Designing a minibinder for a Sphingomonadales DUF2141 protein

The target is a DUF2141 domain-containing protein from Sphingomonadales.

Target sequence: MIHCSARNAILLDLETDTEFASLDVTVTNIKKDEGVIRLAICRQGDDFPDCGENAVQSADLKIDLGSARAQFEDIPAGLYAVSVFHDANANGKLDTFLGMPREGYGFSTNPPFRPRAPHFSEAQIEIDGKTEAIIKLRYLL

Starting binder sequence: MNRDKFVRVMRELAEKNPEYREKYLKMLEKYAGSEEGMEEIMKYMFENDPELFFEFWVLMAEYQ

Folding the sequences together gives this model.
Amino acid sequence: MIHCSARNAILLDLETDTEFASLDVTVTNIKKDEGVIRLAICRQGDDFPDCGENAVQSADLKIDLGSARAQFEDIPAGLYAVSVFHDANANGKLDTFLGMPREGYGFSTNPPFRPRAPHFSEAQIEIDGKTEAIIKLRYLL
Amino acid sequence: MNRDKFVRVMRELAEKNPEYREKYLKMLEKYAGSEEGMEEIMKYMFENDPELFFEFWVLMAEYQ
Repeated sequence: MIHCSARNAILLDLETDTEFASLDVTVTNIKKDEGVIRLAICRQGDDFPDCGENAVQSADLKIDLGSARAQFEDIPAGLYAVSVFHDANANGKLDTFLGMPREGYGFSTNPPFRPRAPHFSEAQIEIDGKTEAIIKLRYLL
Repeated sequence: MNRDKFVRVMRELAEKNPEYREKYLKMLEKYAGSEEGMEEIMKYMFENDPELFFEFWVLMAEYQ
């Protein structure tokens, strides 16, 4: 049995709601307890993986037994990409050598390694409702 | 820099690429004793053997 009128009314109510979401990030495979994990949530259209001052939200995460966690609230539902790096010397930037990160780094969706920064689309996640991301750090050098 | 990882990757890279083997094994023996030496090997590879440098990068990523 199909109730087209009632279903339409329910769908219209849902469409008028402004959706705010949350993101729970767990960063794993942290090889050293020194320093901090720096995290940024980047929106489509901004620079990625370094959206800097344009980050929707960012955080410095404490390292606990090889992992770090953060929870972000009040994110408008939509498409984002998360970048993290292990700032082991706490200088505020991802140090590189010949284009290779000297420190641990990672991105949402854990894209396969490529010898370049990922495009936004390769790390893209939809943040809607209660969203979780597990980001595994990679260490090259 | 992780010296043990660097040396292992460089040895594997050299064994997989016979045309480069003698050159890079000699460099490794002479220069991988310091971080500065390892950096000079990477700079040389980047400048002179860029296709090999790409493979080096991939191998470094595989040793997680």

All structures here, and all verdicts on whether a change strengthens, weakens or maintains binding, come from computation rather than measurement.

Q: What does Glu35→Met do in helix 3 of the starting binder?

A: Predicted binding is essentially unchanged, so the starting design remains the template, the best design so far, on which each mutant is built. Glu35 forms a salt bridge with target Arg102, whereas uncharged methionine finds no lasting partner. Binder Trp57 shifts from target Gly99 and Pro115 toward Leu141, and binder Phe56 loses target Met100. The salt bridge appears dispensable.

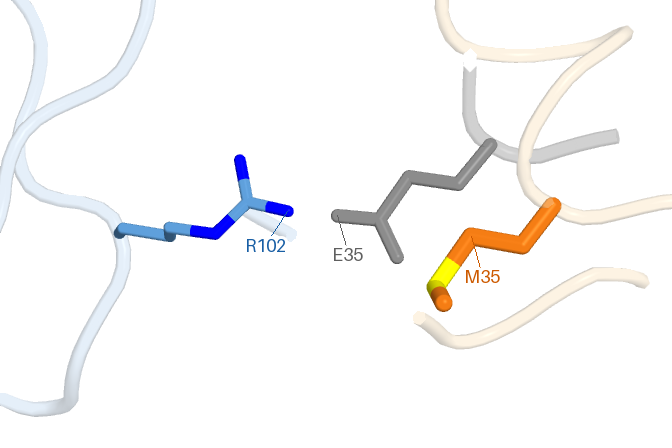
Glu35→Met near Arg102, with the old side chain in gray, the new one in orange and the target in blue. Dashes in these pictures mark polar contacts in a single prediction; the text counts only contacts that most of the models share.

Q: What about Glu35→Tyr at the same position?

A: This mutant has about the same predicted binding as the template, which stays. The aromatic ring forms no stable contact in place of the bridge to target Arg102. Binder Trp57 trades target Gly99 for Leu141, while binder Phe53 and Phe56 slip off target Met100, with little net effect.

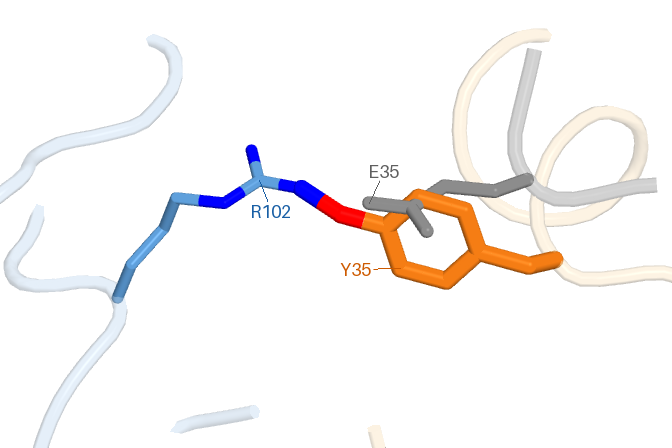
Glu35→Tyr beside target Arg102.

Q: How does Trp57→Val fare in binder helix 4?

A: Predicted binding is stronger, and this mutant becomes the template. Tryptophan spreads across target Gly99, Met100, Phe113, Pro115 and Leu140. Valine keeps only Met100 and Phe113, and the bridge from binder Glu35 to target Arg102 also lapses. Lost contacts do not explain a gain, but a compact hydrophobic side chain may let the helix settle more comfortably against the target's loops.

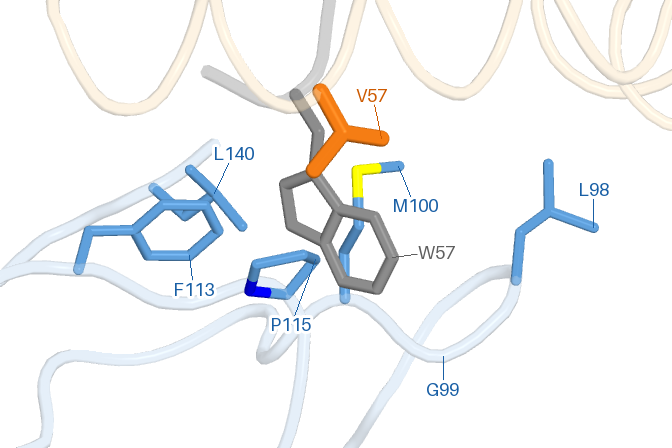
Trp57→Val among target Leu98, Gly99, Met100, Phe113, Pro115 and Leu140.

Q: What follows from Ala61→Pro, near the end of helix 4?

A: Predicted binding is far weaker, and the substitution is dropped. Alanine rests against target Phe113, but the mutant cannot be placed reliably on the target, so its contacts are unknown. Proline has a rigid backbone and lacks the amide hydrogen that a helix uses for hydrogen bonding, so it probably distorts this stretch.

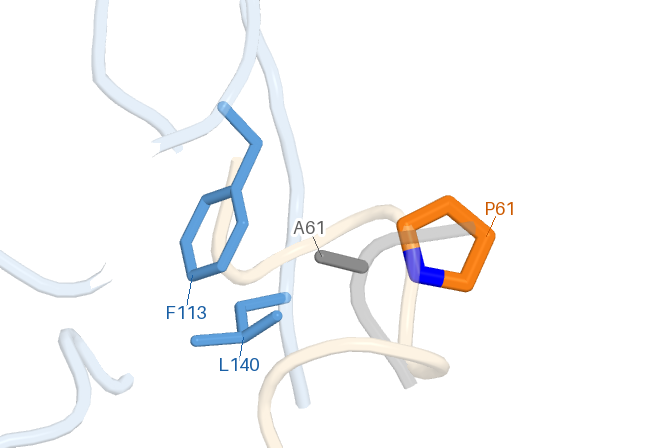
Ala61→Pro laid onto the template's pose, near target Phe113 and Leu140.

Q: What is the effect of Phe46→His + Ala61→Gly?

A: The pair improves predicted binding, and both substitutions join Val57 in the new template. In helix 3, histidine lies against target Leu98 as phenylalanine did, offering a more polar ring. Gly61 gives up alanine's contact with target Phe113 and only grazes that residue, Arg138 and Leu140. Binder Val58 now meets target Pro115, while Val57 leaves Phe113. Removing a methyl group may let helix 4 reseat, but neither substitution can be credited separately.

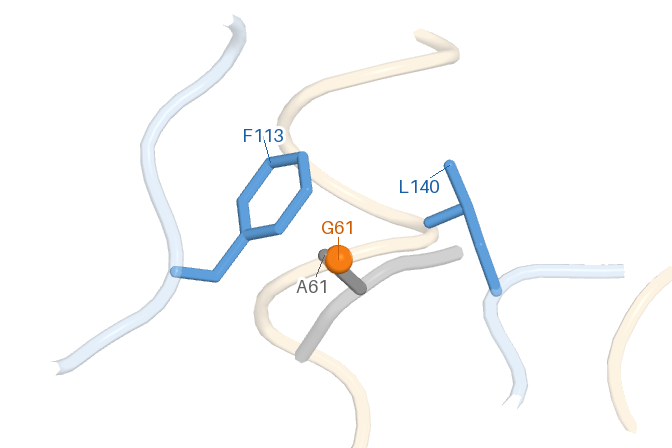
Ala61→Gly beside target Phe113 and Leu140.

Q: How does the binder respond to Met1→Lys in its N-terminal loop?

A: Predicted binding is reduced, so Met1 stays. Methionine leans on target Leu141, while lysine holds no consistent contact. A new contact between binder Lys43 and target Leu98 does not compensate. A charged tip is probably a poor substitute for a hydrophobic one beside leucine.

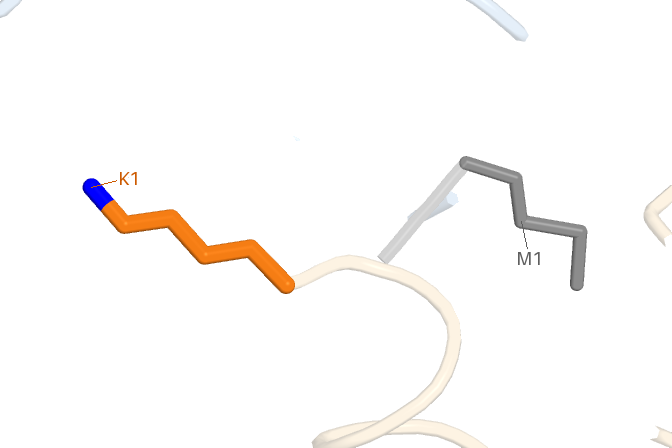
Met1→Lys, with the old binder laid onto the new pose and no target residue near enough to draw.

Q: What comes of Met60→Phe in helix 4?

A: The mutant shows weaker predicted binding and is set aside. Phenylalanine touches target Leu140 and Leu141 just as methionine does, and binder Lys43 gains target Leu98. However, binder Lys5 loses its hydrogen bond to the backbone of target Tyr139, and binder Phe56 loses target Met100. The rigid ring may displace neighbors that flexible methionine accommodates.

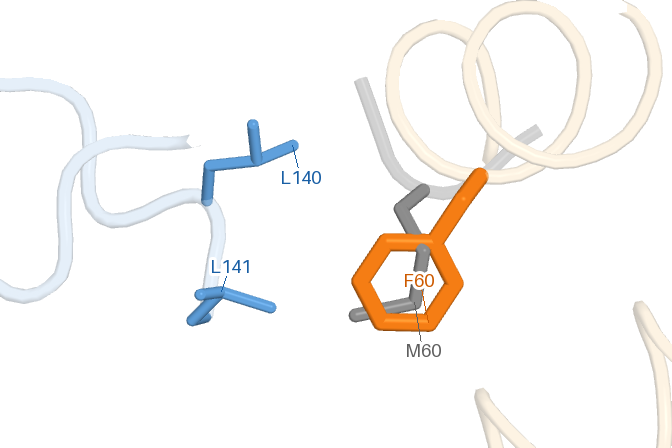
Met60→Phe against target Leu140 and Leu141.

Q: What happens with Asn2→Gln in the N-terminal loop?

A: Predicted binding holds roughly level, and the template keeps Asn2. Asparagine only brushes target Leu141. The longer glutamine lies against it and hydrogen-bonds to the backbone of target Tyr139 and Leu141, while binder Val57 regains target Phe113. These additions bring no clear benefit, perhaps because bonds at an exposed, mobile end merely replace bonds to water.

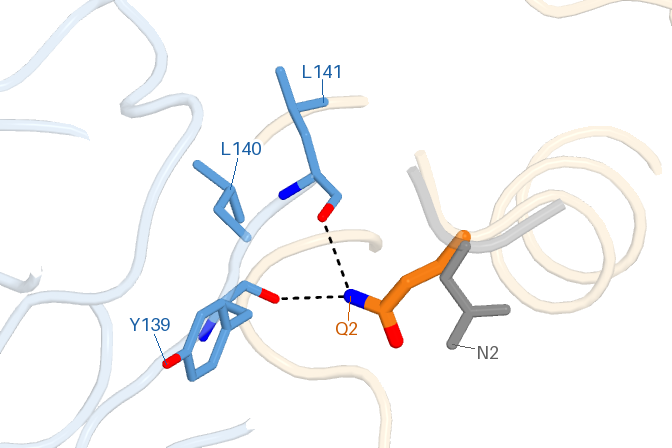
Asn2→Gln near target Tyr139, Leu140 and Leu141.

Q: How does Glu35→Ile in helix 3 compare with the template?

A: There is no clear change in predicted binding, and the template stands. Glu35 is by now only marginally in touch with target Arg102, and isoleucine makes no persistent contact. Binder Val57 picks up target Phe113. Together with the methionine and tyrosine mutants, this suggests that position 35 contributes little.

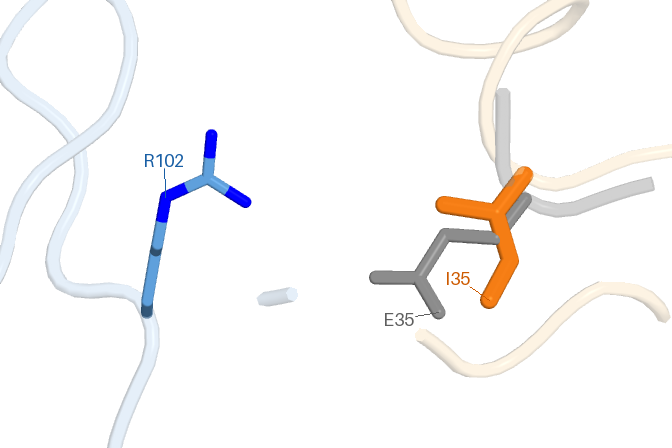
Glu35→Ile beside target Arg102.

Q: What does Met60→Tyr do in helix 4?

A: It reduces predicted binding, so methionine is retained. Tyrosine still reaches target Leu140 and Leu141, but binder Lys5 loses its bonds to the backbone of both Tyr139 and Leu140, and binder Phe56 parts from target Met100. The resemblance to the phenylalanine mutant suggests that ring bulk is the difficulty.

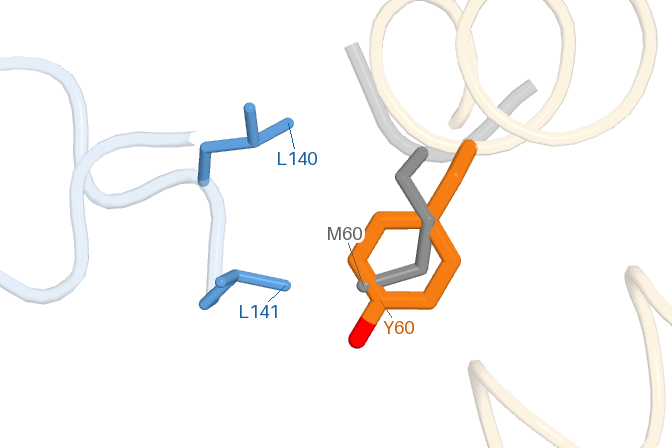
Met60→Tyr against target Leu140 and Leu141.

Q: How does Met1→Trp + Phe53→Trp fare?

A: Predicted binding is much weaker, and neither substitution is kept. Trp1 takes over methionine's contact with target Leu141, and Trp53, in helix 4, covers target Leu98 and Met100 as phenylalanine did. Binder Met60 loses target Leu140, but that hardly explains so large a drop. Either tryptophan, or both, may be too bulky.

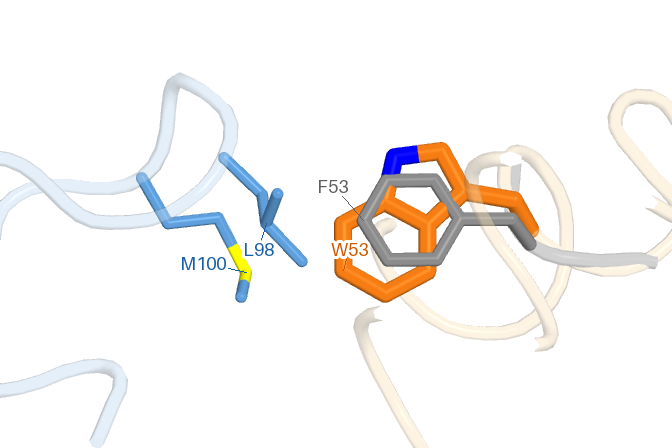
Phe53→Trp beside target Leu98 and Met100.

Q: What is the result of Phe54→Ser in helix 4?

A: Predicted binding is about the same, leaving the template as it is. Phenylalanine rests on target Pro115, which the small, polar serine no longer holds, and binder Val57 gains target Phe113. The ring seems optional, possibly because binder Val58 also covers Pro115.

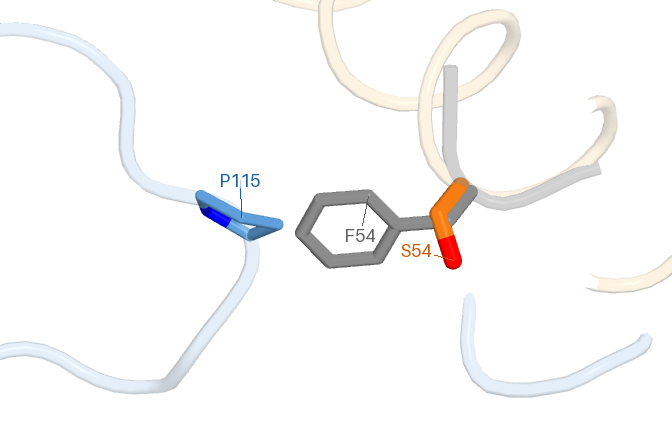
Phe54→Ser near target Pro115.

Q: What about Phe56→Glu + Glu62→Phe, both in helix 4?

A: Predicted binding falls sharply, and the pair is discarded. In the template, Phe56 touches target Met100 and Glu62 just skims target Phe113. The mutant yields no trustworthy bound arrangement from which to read new contacts. A charge in place of a hydrophobic ring could disturb the interface or the binder's fold, but the new ring at position 62 could also be responsible.

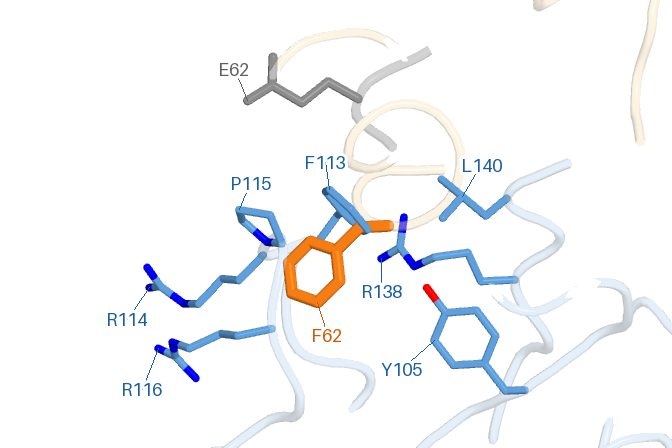
Glu62→Phe laid onto the template's pose, near target Tyr105, Phe113, Arg114, Pro115, Arg116, Arg138 and Leu140.

Q: What follows from Lys5→Asn + Phe54→Leu?

A: The mutant's predicted binding is weaker, so the template remains. From helix 1, Lys5 hydrogen-bonds to the backbone of target Tyr139 and Leu140, whereas the shorter asparagine secures no contact. Leu54 keeps target Pro115, though binder Val58 loses it. Binder Val57 and Gln64 gain target Phe113 and Arg138, respectively. Since position 54 tolerates serine, losing lysine is the likelier cause, although the pair does not isolate it.

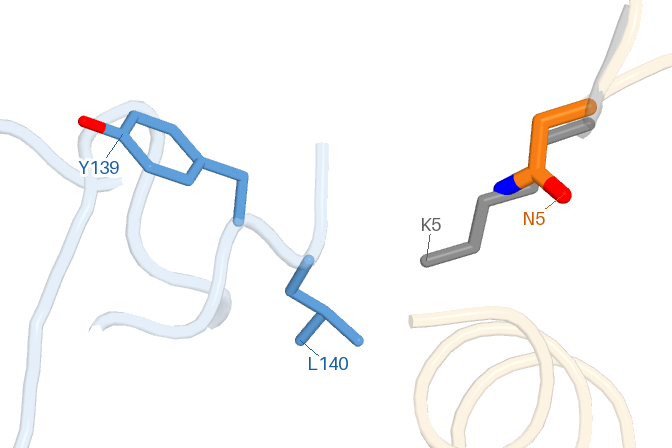
Lys5→Asn near target Tyr139 and Leu140.

Q: What is the effect of His46→Glu + Phe53→His?

A: Predicted binding is greatly reduced, and both substitutions are dropped. His46 and Phe53 lie against target Leu98, with Phe53 also on Met100. Their replacements make only glancing contact with these residues, though binder Glu35 recovers its bridge to target Arg102. More polar side chains probably cover this hydrophobic patch poorly, but the share of each is unknown.

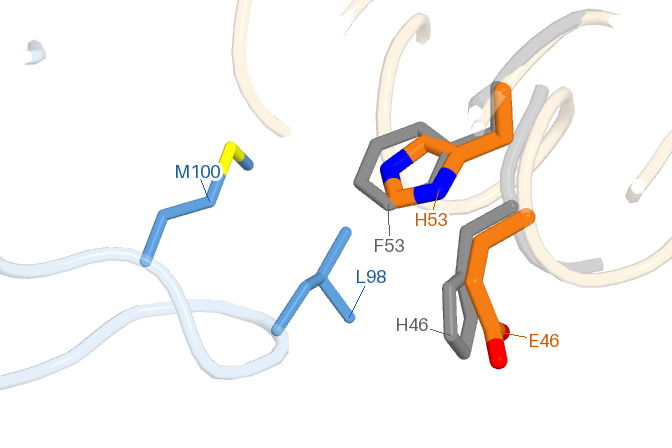
Phe53→His and His46→Glu near target Leu98 and Met100.

Q: What does Phe53→Leu do on its own?

A: It gives weaker predicted binding, so Phe53 stays. Leucine fails to maintain the ring's contacts with target Leu98 and Met100, and binder Phe56 also loses Met100. The bridge from binder Glu35 to target Arg102 returns without making up the loss. Hydrophobicity alone seems insufficient here, and the size and shape of phenylalanine probably matter.

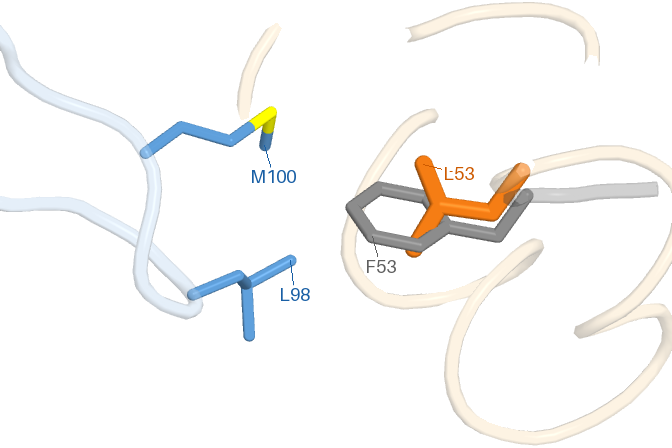
Phe53→Leu near target Leu98 and Met100.

Q: How does Phe54→Trp + Met60→Trp fare in helix 4?

A: Predicted binding is far weaker, and the template is kept. Trp54 preserves the contact with target Pro115. Trp60 touches target Leu140 and hydrogen-bonds to its backbone, but gives up Leu141. Binder Lys5 loses its backbone bonds to target Tyr139 and Leu140, and binder Phe56 loses target Met100. This echoes the other rings at position 60, although Trp54 may add to the damage.

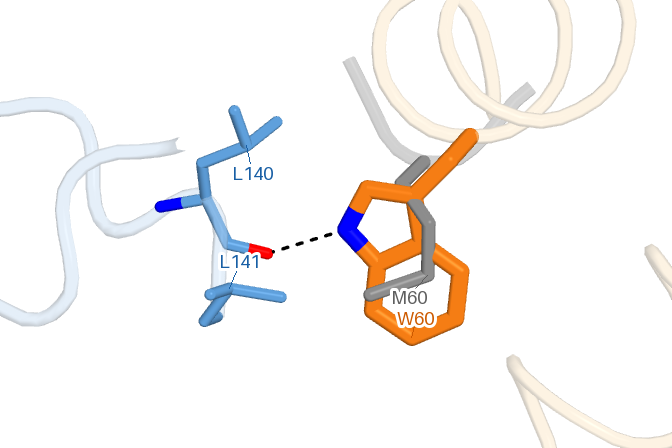
Met60→Trp beside target Leu140 and Leu141.

The best design overall carries Phe46→His + Trp57→Val + Ala61→Gly. Its predicted binding is much stronger than that of the starting binder, and its interface is modelled with confidence.

Final binder sequence: MNRDKFVRVMRELAEKNPEYREKYLKMLEKYAGSEEGMEEIMKYMHENDPELFFEFVVLMGEYQ

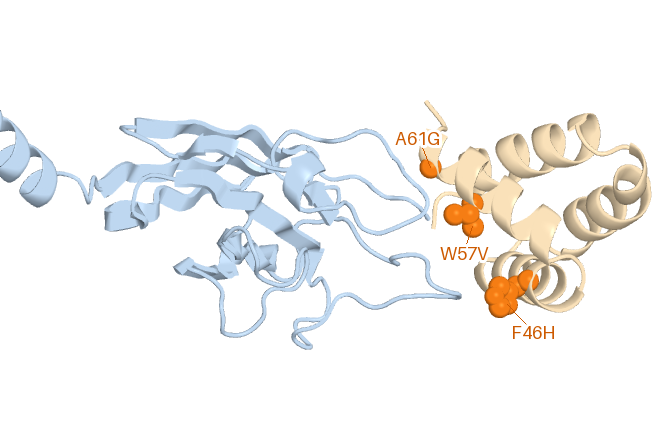
The final complex, with the target in pale blue, the binder in pale orange and the side chains that differ from the start as orange spheres.

The predictions favor a binder that covers the target's hydrophobic loops without crowding them. Around target Leu98 and Met100, they favor phenylalanine at binder position 53 and compact valine at 57, with His46 and Phe56 completing the cover. Binder Val58 meets target Pro115, and glycine at 61 is favored in combination with His46. Binder Glu39, Met42 and Lys43 lie against target Phe97, with Glu39 also bridging to Arg102, though none of these is varied.

At the target's C-terminal end, the predictions favor flexible, hydrophobic methionine at binder positions 1 and 60, against Leu141 and, for Met60, Leu140. They also appear to favor the long Lys5, which reaches the backbone of Tyr139 and Leu140.

The substitutions to avoid on this evidence are aromatic rings at binder position 60, proline at 61, lysine at 1 and leucine at 53. Paired substitutions also caution against tryptophan at 1 or 53, histidine at 53, glutamate at 46 or 56, and phenylalanine at 62. Positions 2, 35 and 54 allow some latitude, and extra contacts alone do not ensure stronger predicted binding.